The target was the Hpt domain-containing protein from Desulfobacca acetoxidans, possibly one domain of a longer chain: MDIEAMARELGLERDEFLEILALFLEAGWQDLTALETEFRRGAFEAAAAAAHSLKGAALNLGLQDIASQARQLEQAAKNASLEGVAGRLTSLGEQLRHLGRLAEIQQST
The starting design, and so the first baseline, was a helical minibinder: QRNPGENGRIVQARLFELVMRRREEEEGEEEAVREARRAFAAALEEAVESDTAEADDLLQAVFFRFVR

Predicted structure:
């Protein structure tokens, strides 16, 4: 992932993009926590809403891998299915942590 | 503090405004920016009021119409 290239794609300065990325990470962790809870409870309508929100935000920033995971989680929720859900939630957590590390490095430079 | 649907809309709204501010400052497209802000605000209001996937999809479509 290339933070500077992503900022250029949106026509933003690096600092502006990092502000948006920080907001996305905050929102993404909240949505991930909600997804874990709602899938565990079988609250699939709420899970679909959280996945839909995460997918939309990821697409806006061009985060295709995160958007793909969120899309699959949304579909799983719509199908009331837990198949693959635990693995996708783990993968999302790893992706969010990776983005957090990249954003931290960019702030330090 | 916020519902999951609200989180995505907050990110979208801030990103949209940063891009519009850049267009206005760098390209001098006041009329186009005014139209874009109006369309986005209307779509956002509907998404917040209805809290439906259909309204969120419309908001996303408006976003991409004006943000490259």
């Amino acid at each position: 992932m290339d933070i500077e290239a992503m900022a250029r794609e949106l026509g933003l300065e690096r600092d502006e993009f990092l502000e948006i990325l920080a907001l996305f990470l905050e929102a993404g962790w909240q949505d991930l926590t909600a997804l874990e809870t709602e899938f565990r409870r079988g609250a699939f309508e709420a899970a679909a809403a959280a996945a839909h929100s995460l997918k939309g935000a990821a697409l806006n920033l061009g985060l295709q891998d995160i958007a793909s995971q969120a899309r699959q989680l949304e579909q799983a929720a719509k199908n009331a299915s837990l198949e693959g859900v635990a693995g996708r939630l783990t993968s999302l957590g790893e992706q969010l942590r990776h983005l957090g590390r990249l954003a931290e490095i960019q702030q330090s430079t | 503090q916020r519902n999951p649907g609200e989180n995505g809309r907050i990110v979208q709204a801030r990103l949209f405004e940063l891009v519009m501010r850049r267009r206005e400052e760098e390209e001098g497209e006041e009329e186009a920016v005014r139209e874009a802000r109006r369309a986005f605000a209307a779509a956002l209001e509907e998404a917040v009021e209805s809290d439906t996937a259909e309204a969120d999809d419309l908001l996303q479509a408006v976003f991409f119409r004006f943000v490259r």

Hpt domains are best known for relaying phosphoryl groups in bacterial signalling. The site on this one was largely helical and mixed in character. Leu10, Ile20, Leu23, Phe24, Ala27, Ala49, Ala50 and Ala57 offered greasy surface, Glu13, Glu16, Glu19 and Asp31 supplied negative charge, and Gln30, His52, Ser53 and Asn60 could form hydrogen bonds. The binder met it mainly with helix 1, which carried Pro4, Asn7, Gly8, Val11, Gln12, Arg14, Leu15, Leu18, Val19 and Arg22. Helix 3 added Asp57, Gln60, Phe63 and Phe64. Both the structures and the binding outcomes described here were computed from predicted interfaces; nothing was measured in a laboratory.

The first variant placed methionine in place of Gln12 and isoleucine in place of Val19, both on helix 1. Swapped into the baseline, the pair was predicted to leave binding to the target essentially unaltered, and the baseline stayed as it was. Gln12 had hydrogen-bonded to the target's Asn60 and packed against it; Met12 kept only the packing. Val19 had packed on the target's Leu12, whereas Ile19 made only slight contact with Leu10 and Leu12. Elsewhere, Leu15 lost its packing on Leu10, and Gln60 lost its hydrogen bond to the backbone of Gly56. These losses did not translate into a clear predicted penalty, and the contacts do not say why.

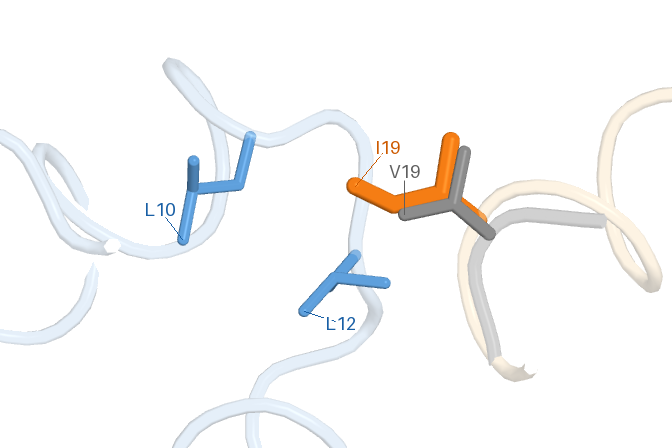
Isoleucine in place of Val19, with the old side chain in gray, the new one in orange and the target's Leu10 and Leu12 in blue. The close-ups each come from a single predicted structure, whose polar contacts are dashed; some don't hold up in repeat predictions, and the text doesn't count them.

The next variant carried tyrosine in place of Leu15, in the middle of helix 1, and tyrosine in place of Phe64, on helix 3. Checked in silico, the combination looked like a binder downgrade, and neither mutation was kept. Leu15 had packed on the target's Leu10, Ile20 and Asn60. Tyr15 held those contacts, added Leu12 and hydrogen-bonded to the backbone of Leu10. Tyr64 likewise exchanged packing on Leu59 for a hydrogen bond to that residue's backbone. Against these gains, Gln60 lost its hydrogen bond to the backbone of Gly56, and Arg22 packed on Leu12 instead of Glu13. The larger, more polar side chains may have suited this greasy area less well, though the pair was never separated.

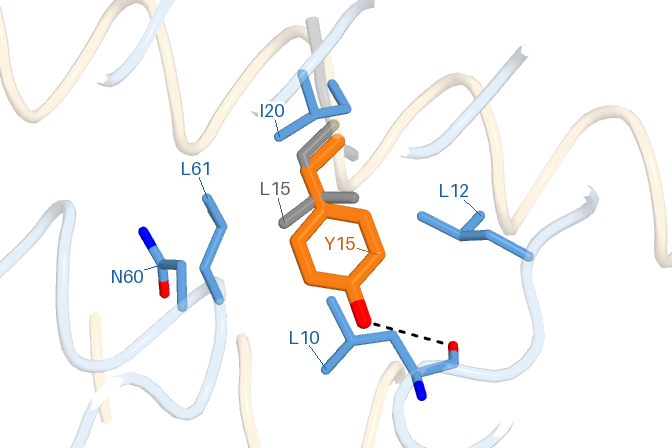
Tyrosine in place of Leu15, shown with the target's Leu10, Leu12, Ile20, Asn60 and Leu61.

Two polar contacts were then altered together: methionine in place of Arg22, toward the far end of helix 1, and serine in place of Asp57, on helix 3. The bottom line was much poorer predicted binding, and the baseline stood. Arg22 had formed salt bridges with the target's Glu13 and Glu16, and Asp57 had hydrogen-bonded to His52. With both replaced, the model could not place the binder reliably, so no new contacts can be read. A likely factor is that methionine has no charge to offer two glutamates, but the share owed to Ser57 is unknown.

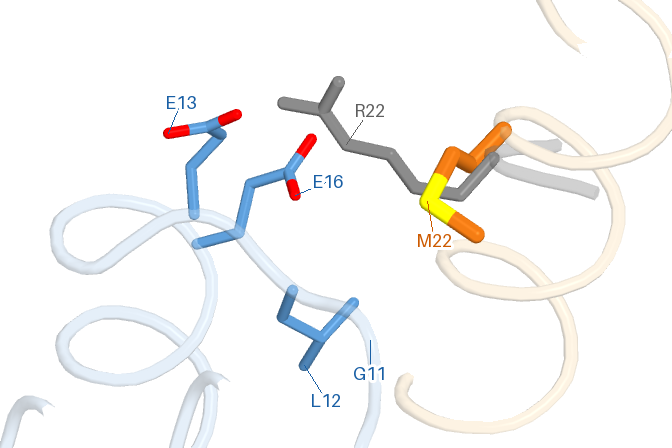
Methionine in place of Arg22, shown with the target's Gly11, Leu12, Glu13 and Glu16.

Phenylalanine in place of Leu18, on helix 1, was tried with lysine in place of Arg68, in the loop at the binder's end. Swapped into the baseline, these mutations were predicted to impair binding to the target, and they were set aside. Leu18 had packed on the target's Glu16 and Ile20; Phe18 reached those two and also Leu12 and Glu19. Arg68 had made only a marginal contact with Glu9, which Lys68 did not hold. Leu15 gained packing on Leu12, while Asn7 lost its hydrogen bond to Asp31. The broader contact at position 18 therefore did not bring a better prediction, and the contact changes do not settle the cause.

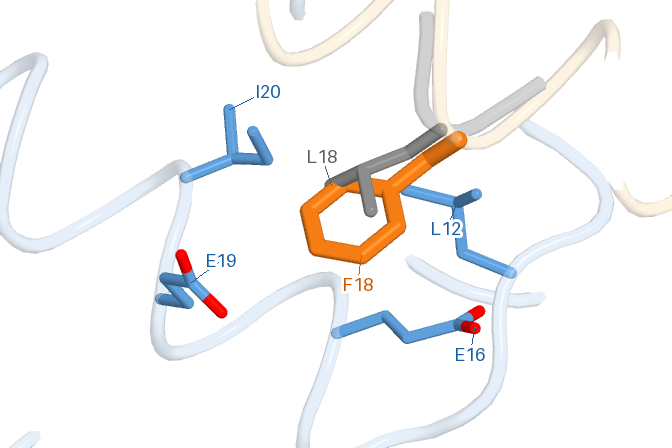
Phenylalanine in place of Leu18, shown with the target's Leu12, Glu16, Glu19 and Ile20.

On helix 3, the next variant combined tryptophan in place of Asp57 with lysine in place of Phe63. Checked in silico, it looked like a severe binder downgrade, and the baseline was retained. Asp57 had hydrogen-bonded to the target's His52, and Phe63 had packed on Asn60. No dependable placement emerged for the variant, so the fate of either contact is unclear. Exchanging an aromatic ring for a charged chain at position 63 probably weakened the packing there, but Trp57 may have contributed as well.

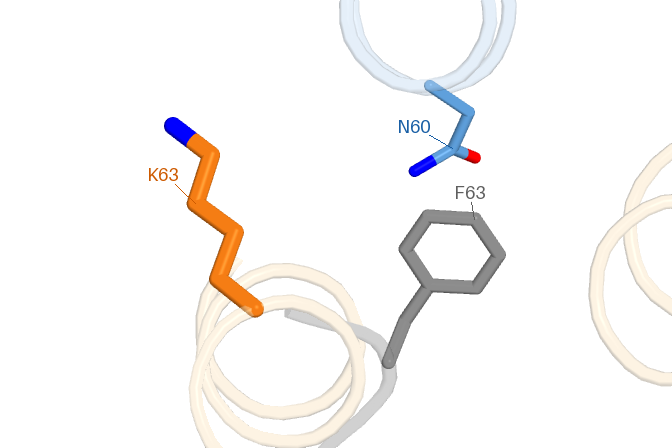
Lysine in place of Phe63, laid onto the earlier design's pose beside the target's Asn60.

Threonine in place of Pro4, near the start of helix 1, was paired with phenylalanine in place of Val67, near the end of helix 3. The bottom line was poorer predicted binding, so the baseline did not change. Pro4 had packed on the target's Ala50, with its backbone hydrogen-bonded to Ser53; Thr4 kept both contacts and added Ala49. Val67 had only grazed Leu10, whereas Phe67 packed on it. At the same time, Leu15 lost its packing on Leu10, and Arg22 lost its packing on Glu13. One possible reading is that the bulkier Phe67 took over Leu10 at Leu15's expense.

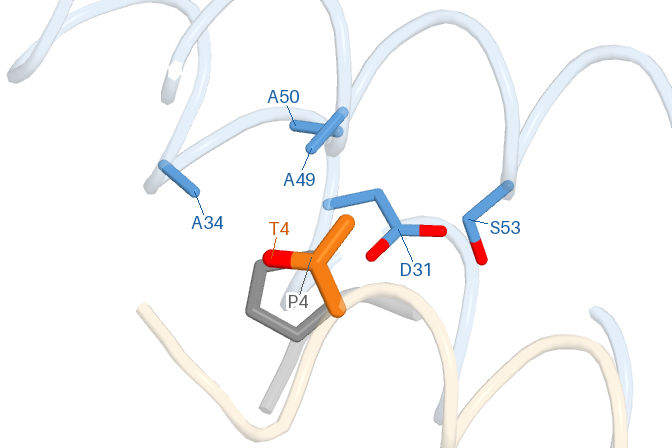
Threonine in place of Pro4, shown with the target's Asp31, Ala34, Ala49, Ala50 and Ser53.

The following variant had phenylalanine in place of Gly8, on helix 1, and tryptophan in place of Phe63, on helix 3. Swapped into the baseline, the two were predicted to boost binding to the target, and both were carried forward. Gly8 had offered only a backbone hydrogen bond to Ser53. Phe8 gave that up but packed on the target's Ser53, Gly56 and Ala57. Phe63 had packed on Asn60, and Trp63 covered Leu10 as well. Arg2 also gained a salt bridge with Glu26 and Gln60 gained packing on Asn60, while Leu15 lost Leu10. The added aromatic surface plausibly helped, without showing which mutation mattered more.

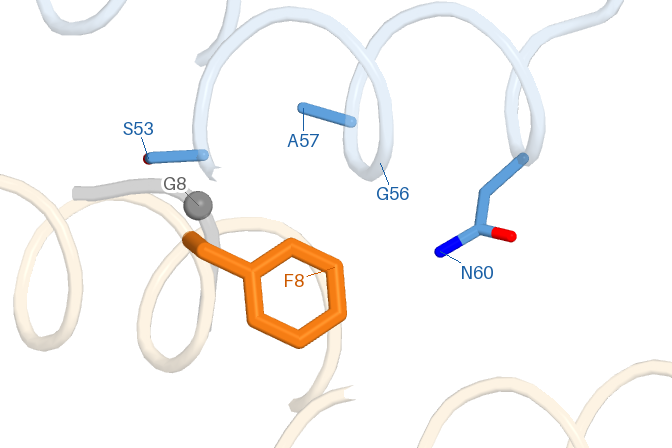
Phenylalanine in place of Gly8, shown with the target's Ser53, Gly56, Ala57 and Asn60.

From this new baseline, glutamate in place of Ala32, on helix 2, was joined to proline in place of Ala53, at the start of helix 3. Checked in silico, the pair looked like a binder upgrade, and it became part of the baseline. Position 32 had no steady contact with the target before or after. Ala53 had packed on the target's His52, and Pro53 did the same. The contacts therefore offer no explanation for the predicted gain.

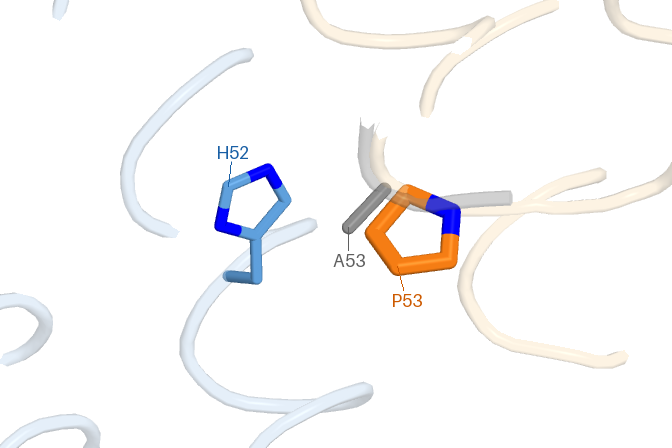
Proline in place of Ala53, shown with the target's His52.

Helix 1 next received lysine in place of Val11 and glutamate in place of Leu18. The bottom line was much poorer predicted binding, and both were dropped. Val11 had packed on the target's Leu23, and Leu18 on Glu16 and Ile20. The variant had no trustworthy modelled placement, so its contacts cannot be compared. Putting charges where greasy side chains had met Leu23 and Ile20 is a likely cause, although the two mutations cannot be told apart.

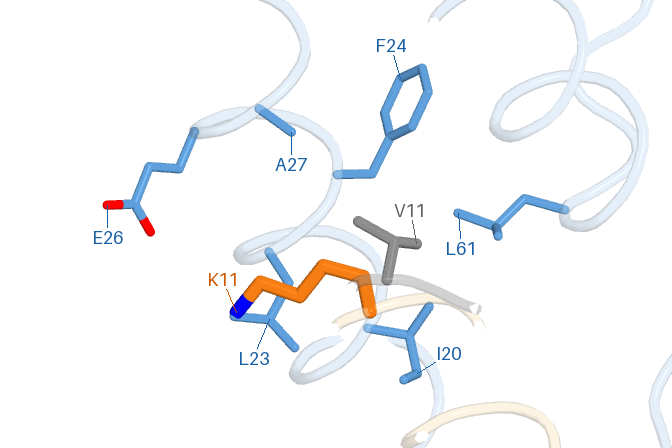
Lysine in place of Val11, laid onto the earlier design's pose with the target's Ile20, Leu23, Phe24, Glu26, Ala27 and Leu61.

Alanine in place of Arg2, in the loop before helix 1, accompanied leucine in place of Pro4. Swapped into the baseline, the two were predicted to impair binding to the target severely, and the baseline held. Arg2 had formed a salt bridge with the target's Glu26, and Ala2 made no steady contact. Pro4 had packed on Ala49 and Ala50; Leu4 kept Ala50 and the backbone hydrogen bond to Ser53. Trp63 gained a hydrogen bond to Asn60, but Gln60 lost its bond to the backbone of Gly56. Losing the charge pair with Glu26 may have contributed.

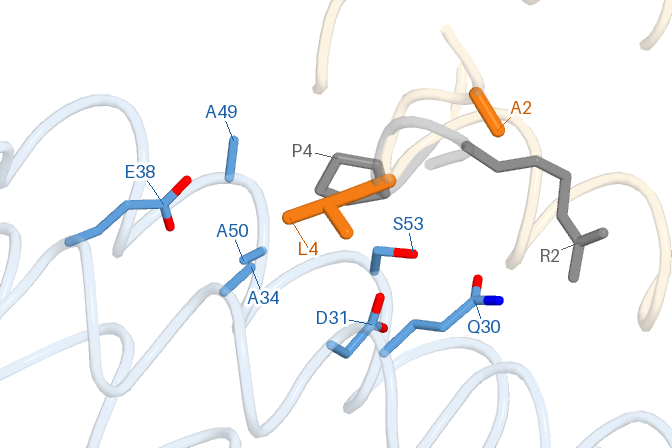
Leucine in place of Pro4 and alanine in place of Arg2, shown with the target's Gln30, Asp31, Ala34, Glu38, Ala49, Ala50 and Ser53.

The two aromatic positions were then revisited, with histidine in place of Phe8 and tyrosine in place of Trp63. Checked in silico, this looked like a large binder downgrade, and neither was adopted. Phe8 had packed on the target's Ser53, Gly56 and Ala57. His8 touched Ala27, Asp31, Ser53, Leu54 and Ala57, and hydrogen-bonded to Asp31. Tyr63 kept packing on Asn60 but lost Leu10. Pro4 lost its backbone hydrogen bond to Ser53, Asn7 lost its bond to Asp31, and Gln60 gained packing on Gly56. His8 may simply have displaced Asn7 as the partner of Asp31, leaving little net gain.

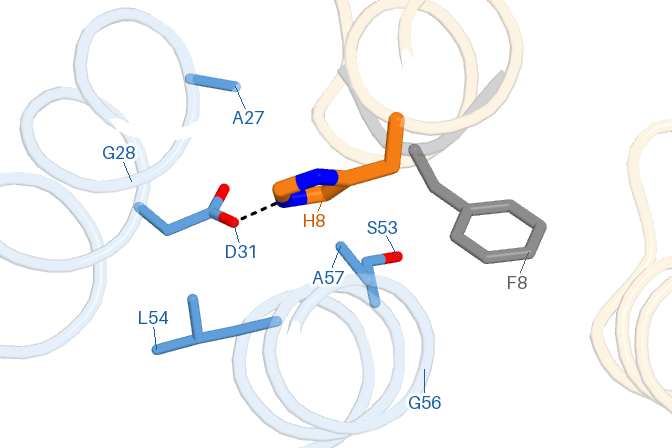
Histidine in place of Phe8, shown with the target's Ala27, Gly28, Asp31, Ser53, Leu54, Gly56 and Ala57.

Serine in place of Pro4 was tested alongside valine in place of Arg14, both on helix 1. The bottom line was far poorer predicted binding, and the baseline remained. Ser4 gained a hydrogen bond to the target's Asp31 and kept Ala50 and the backbone bond to Ser53, but lost Ala49. Arg14 had combined a salt bridge to Glu19 with packing on Ile20 and Leu23; Val14 preserved only the packing. Ile10 gained contact with Leu23, while Leu18 lost Ile20. The missing positive charge opposite Glu19 is a plausible part of the cause.

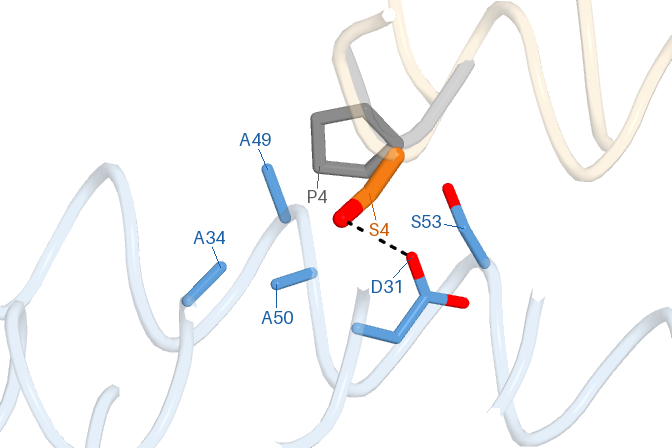
Serine in place of Pro4, shown with the target's Asp31, Ala34, Ala49, Ala50 and Ser53.

Next came arginine in place of Asn7, on helix 1, with leucine in place of Phe64, on helix 3. Swapped into the baseline, the pair was predicted to boost binding to the target, and both mutations were carried forward. Asn7 had packed on the target's Ala27 and hydrogen-bonded to Gln30 and Asp31. Arg7 packed on Ala27 and Gln30 and formed a salt bridge with Asp31. Leu64 lost the packing that Phe64 had made on Leu59, and Trp63 gained a hydrogen bond to Asn60. The new charge pairing with Asp31 probably helped, though the variant did not isolate it.

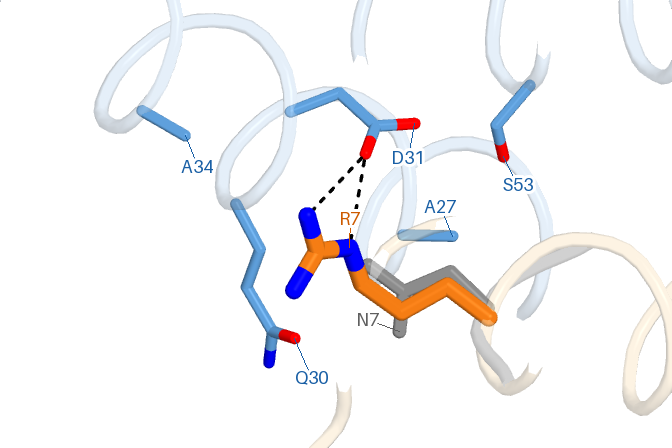
Arginine in place of Asn7, shown with the target's Ala27, Gln30, Asp31, Ala34 and Ser53.

Neighbouring positions on helix 1 changed together when tyrosine in place of Arg7 was combined with leucine in place of Phe8. Checked in silico, the variant looked like a marked binder downgrade, and the baseline was kept. Tyr7 still packed on the target's Ala27 and Gln30 but lost the salt bridge with Asp31. Leu8 gave up Gly56, kept Ser53 and Ala57, and reached Phe24, Ala27, Asp31 and Leu54. Pro4 exchanged Ala49 for Ala34 and lost its backbone hydrogen bond to Ser53, and Gln60 lost its bond to the backbone of Gly56. Gln12 and Leu15 gained packing on Ala57 and Leu61. Loss of the charge pair may have outweighed the wider greasy contact.

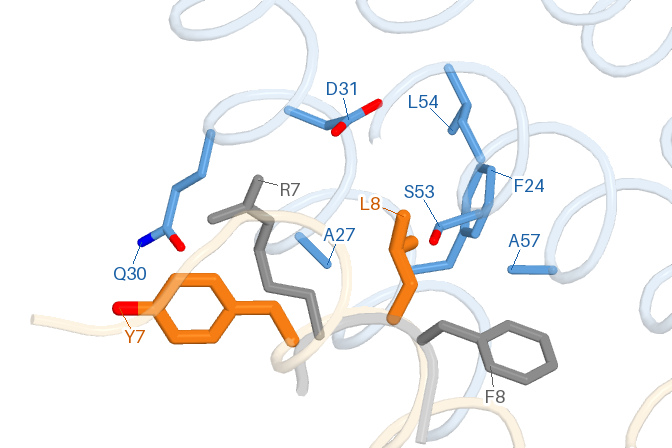
Leucine in place of Phe8 and tyrosine in place of Arg7, shown with the target's Phe24, Ala27, Gln30, Asp31, Ser53, Leu54 and Ala57.

Away from the interface, glutamate in place of Ser50, on helix 2, was paired with alanine in place of Leu58, on helix 3. The bottom line was predicted binding essentially unaffected, and the baseline was left alone. Neither position had steady contact with the target before or after. Trp63 lost its packing on Leu10, with no clear predicted cost. The near-neutral result fits two positions that do not face the target.

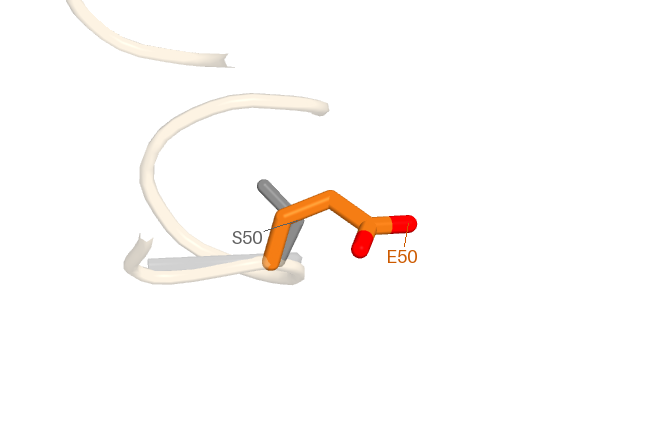
Glutamate in place of Ser50, with no target residue close enough to be drawn.

The last variant put phenylalanine in place of Leu15, on helix 1, and asparagine in place of Gln60, on helix 3. Swapped into the baseline, the two were predicted to impair binding to the target, and neither was adopted. Leu15 had packed on the target's Ile20 and Asn60; Phe15 also reached Leu10, Leu12 and Leu61. Asn60 of the binder kept a hydrogen bond to the target's Asn60 but lost the packing there and the bond to the backbone of Gly56. Val19 lost Leu12, and Trp63 lost both Leu10 and its hydrogen bond to Asn60. The shorter side chain at position 60 may have been unable to keep both partners.

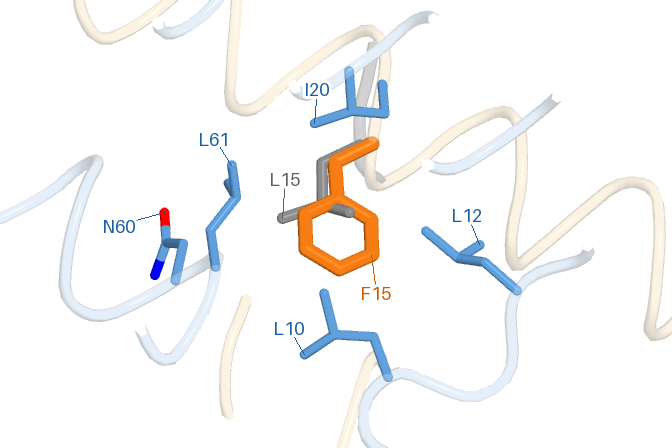
Phenylalanine in place of Leu15, shown with the target's Leu10, Leu12, Ile20, Asn60 and Leu61.

The best design overall was therefore the baseline that carried Arg7, Phe8, Glu32, Pro53, Trp63 and Leu64, predicted to bind far better than the starting design: QRNPGERFRIVQARLFELVMRRREEEEGEEEEVREARRAFAAALEEAVESDTPEADDLLQAVWLRFVR

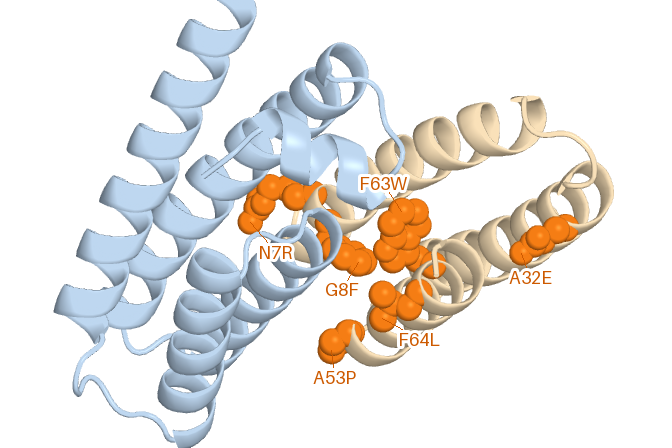
The whole final complex, with the target in pale blue, the binder in pale orange and the side chains that differ from the start as orange spheres.

Taken together, the predictions favored a binder whose first helix alternates greasy and positively charged contacts. Valine at position 11 and leucine at 15 and 18 met the Leu23 and Ile20 region. Larger aromatics at 15 or 18, and charges at 11 and 18, appeared only in variants that ranked lower. Arginine suited positions 7, 14 and 22, opposite Asp31, Glu19 and Glu16, and every variant that removed one of these arginines ranked far worse, always with a second mutation present. Proline at position 4 was the safest choice, since threonine, leucine and serine all came in lower-ranked pairs.

Aromatic side chains were favored at position 8, against Ser53, Gly56 and Ala57, and at position 63, where tryptophan could cover Leu10 and Asn60. On helix 3, Asp57 and Gln60 were best left to their polar partners, His52, Gly56 and Asn60. What to avoid was losing positive charge opposite the target's acids, placing charge against its greasy patch, and assuming that more contacts mean a better binder. Most of these lessons rest on paired mutations, so they are leanings rather than rules, and the gain that came with Glu32 and Pro53 remains unexplained.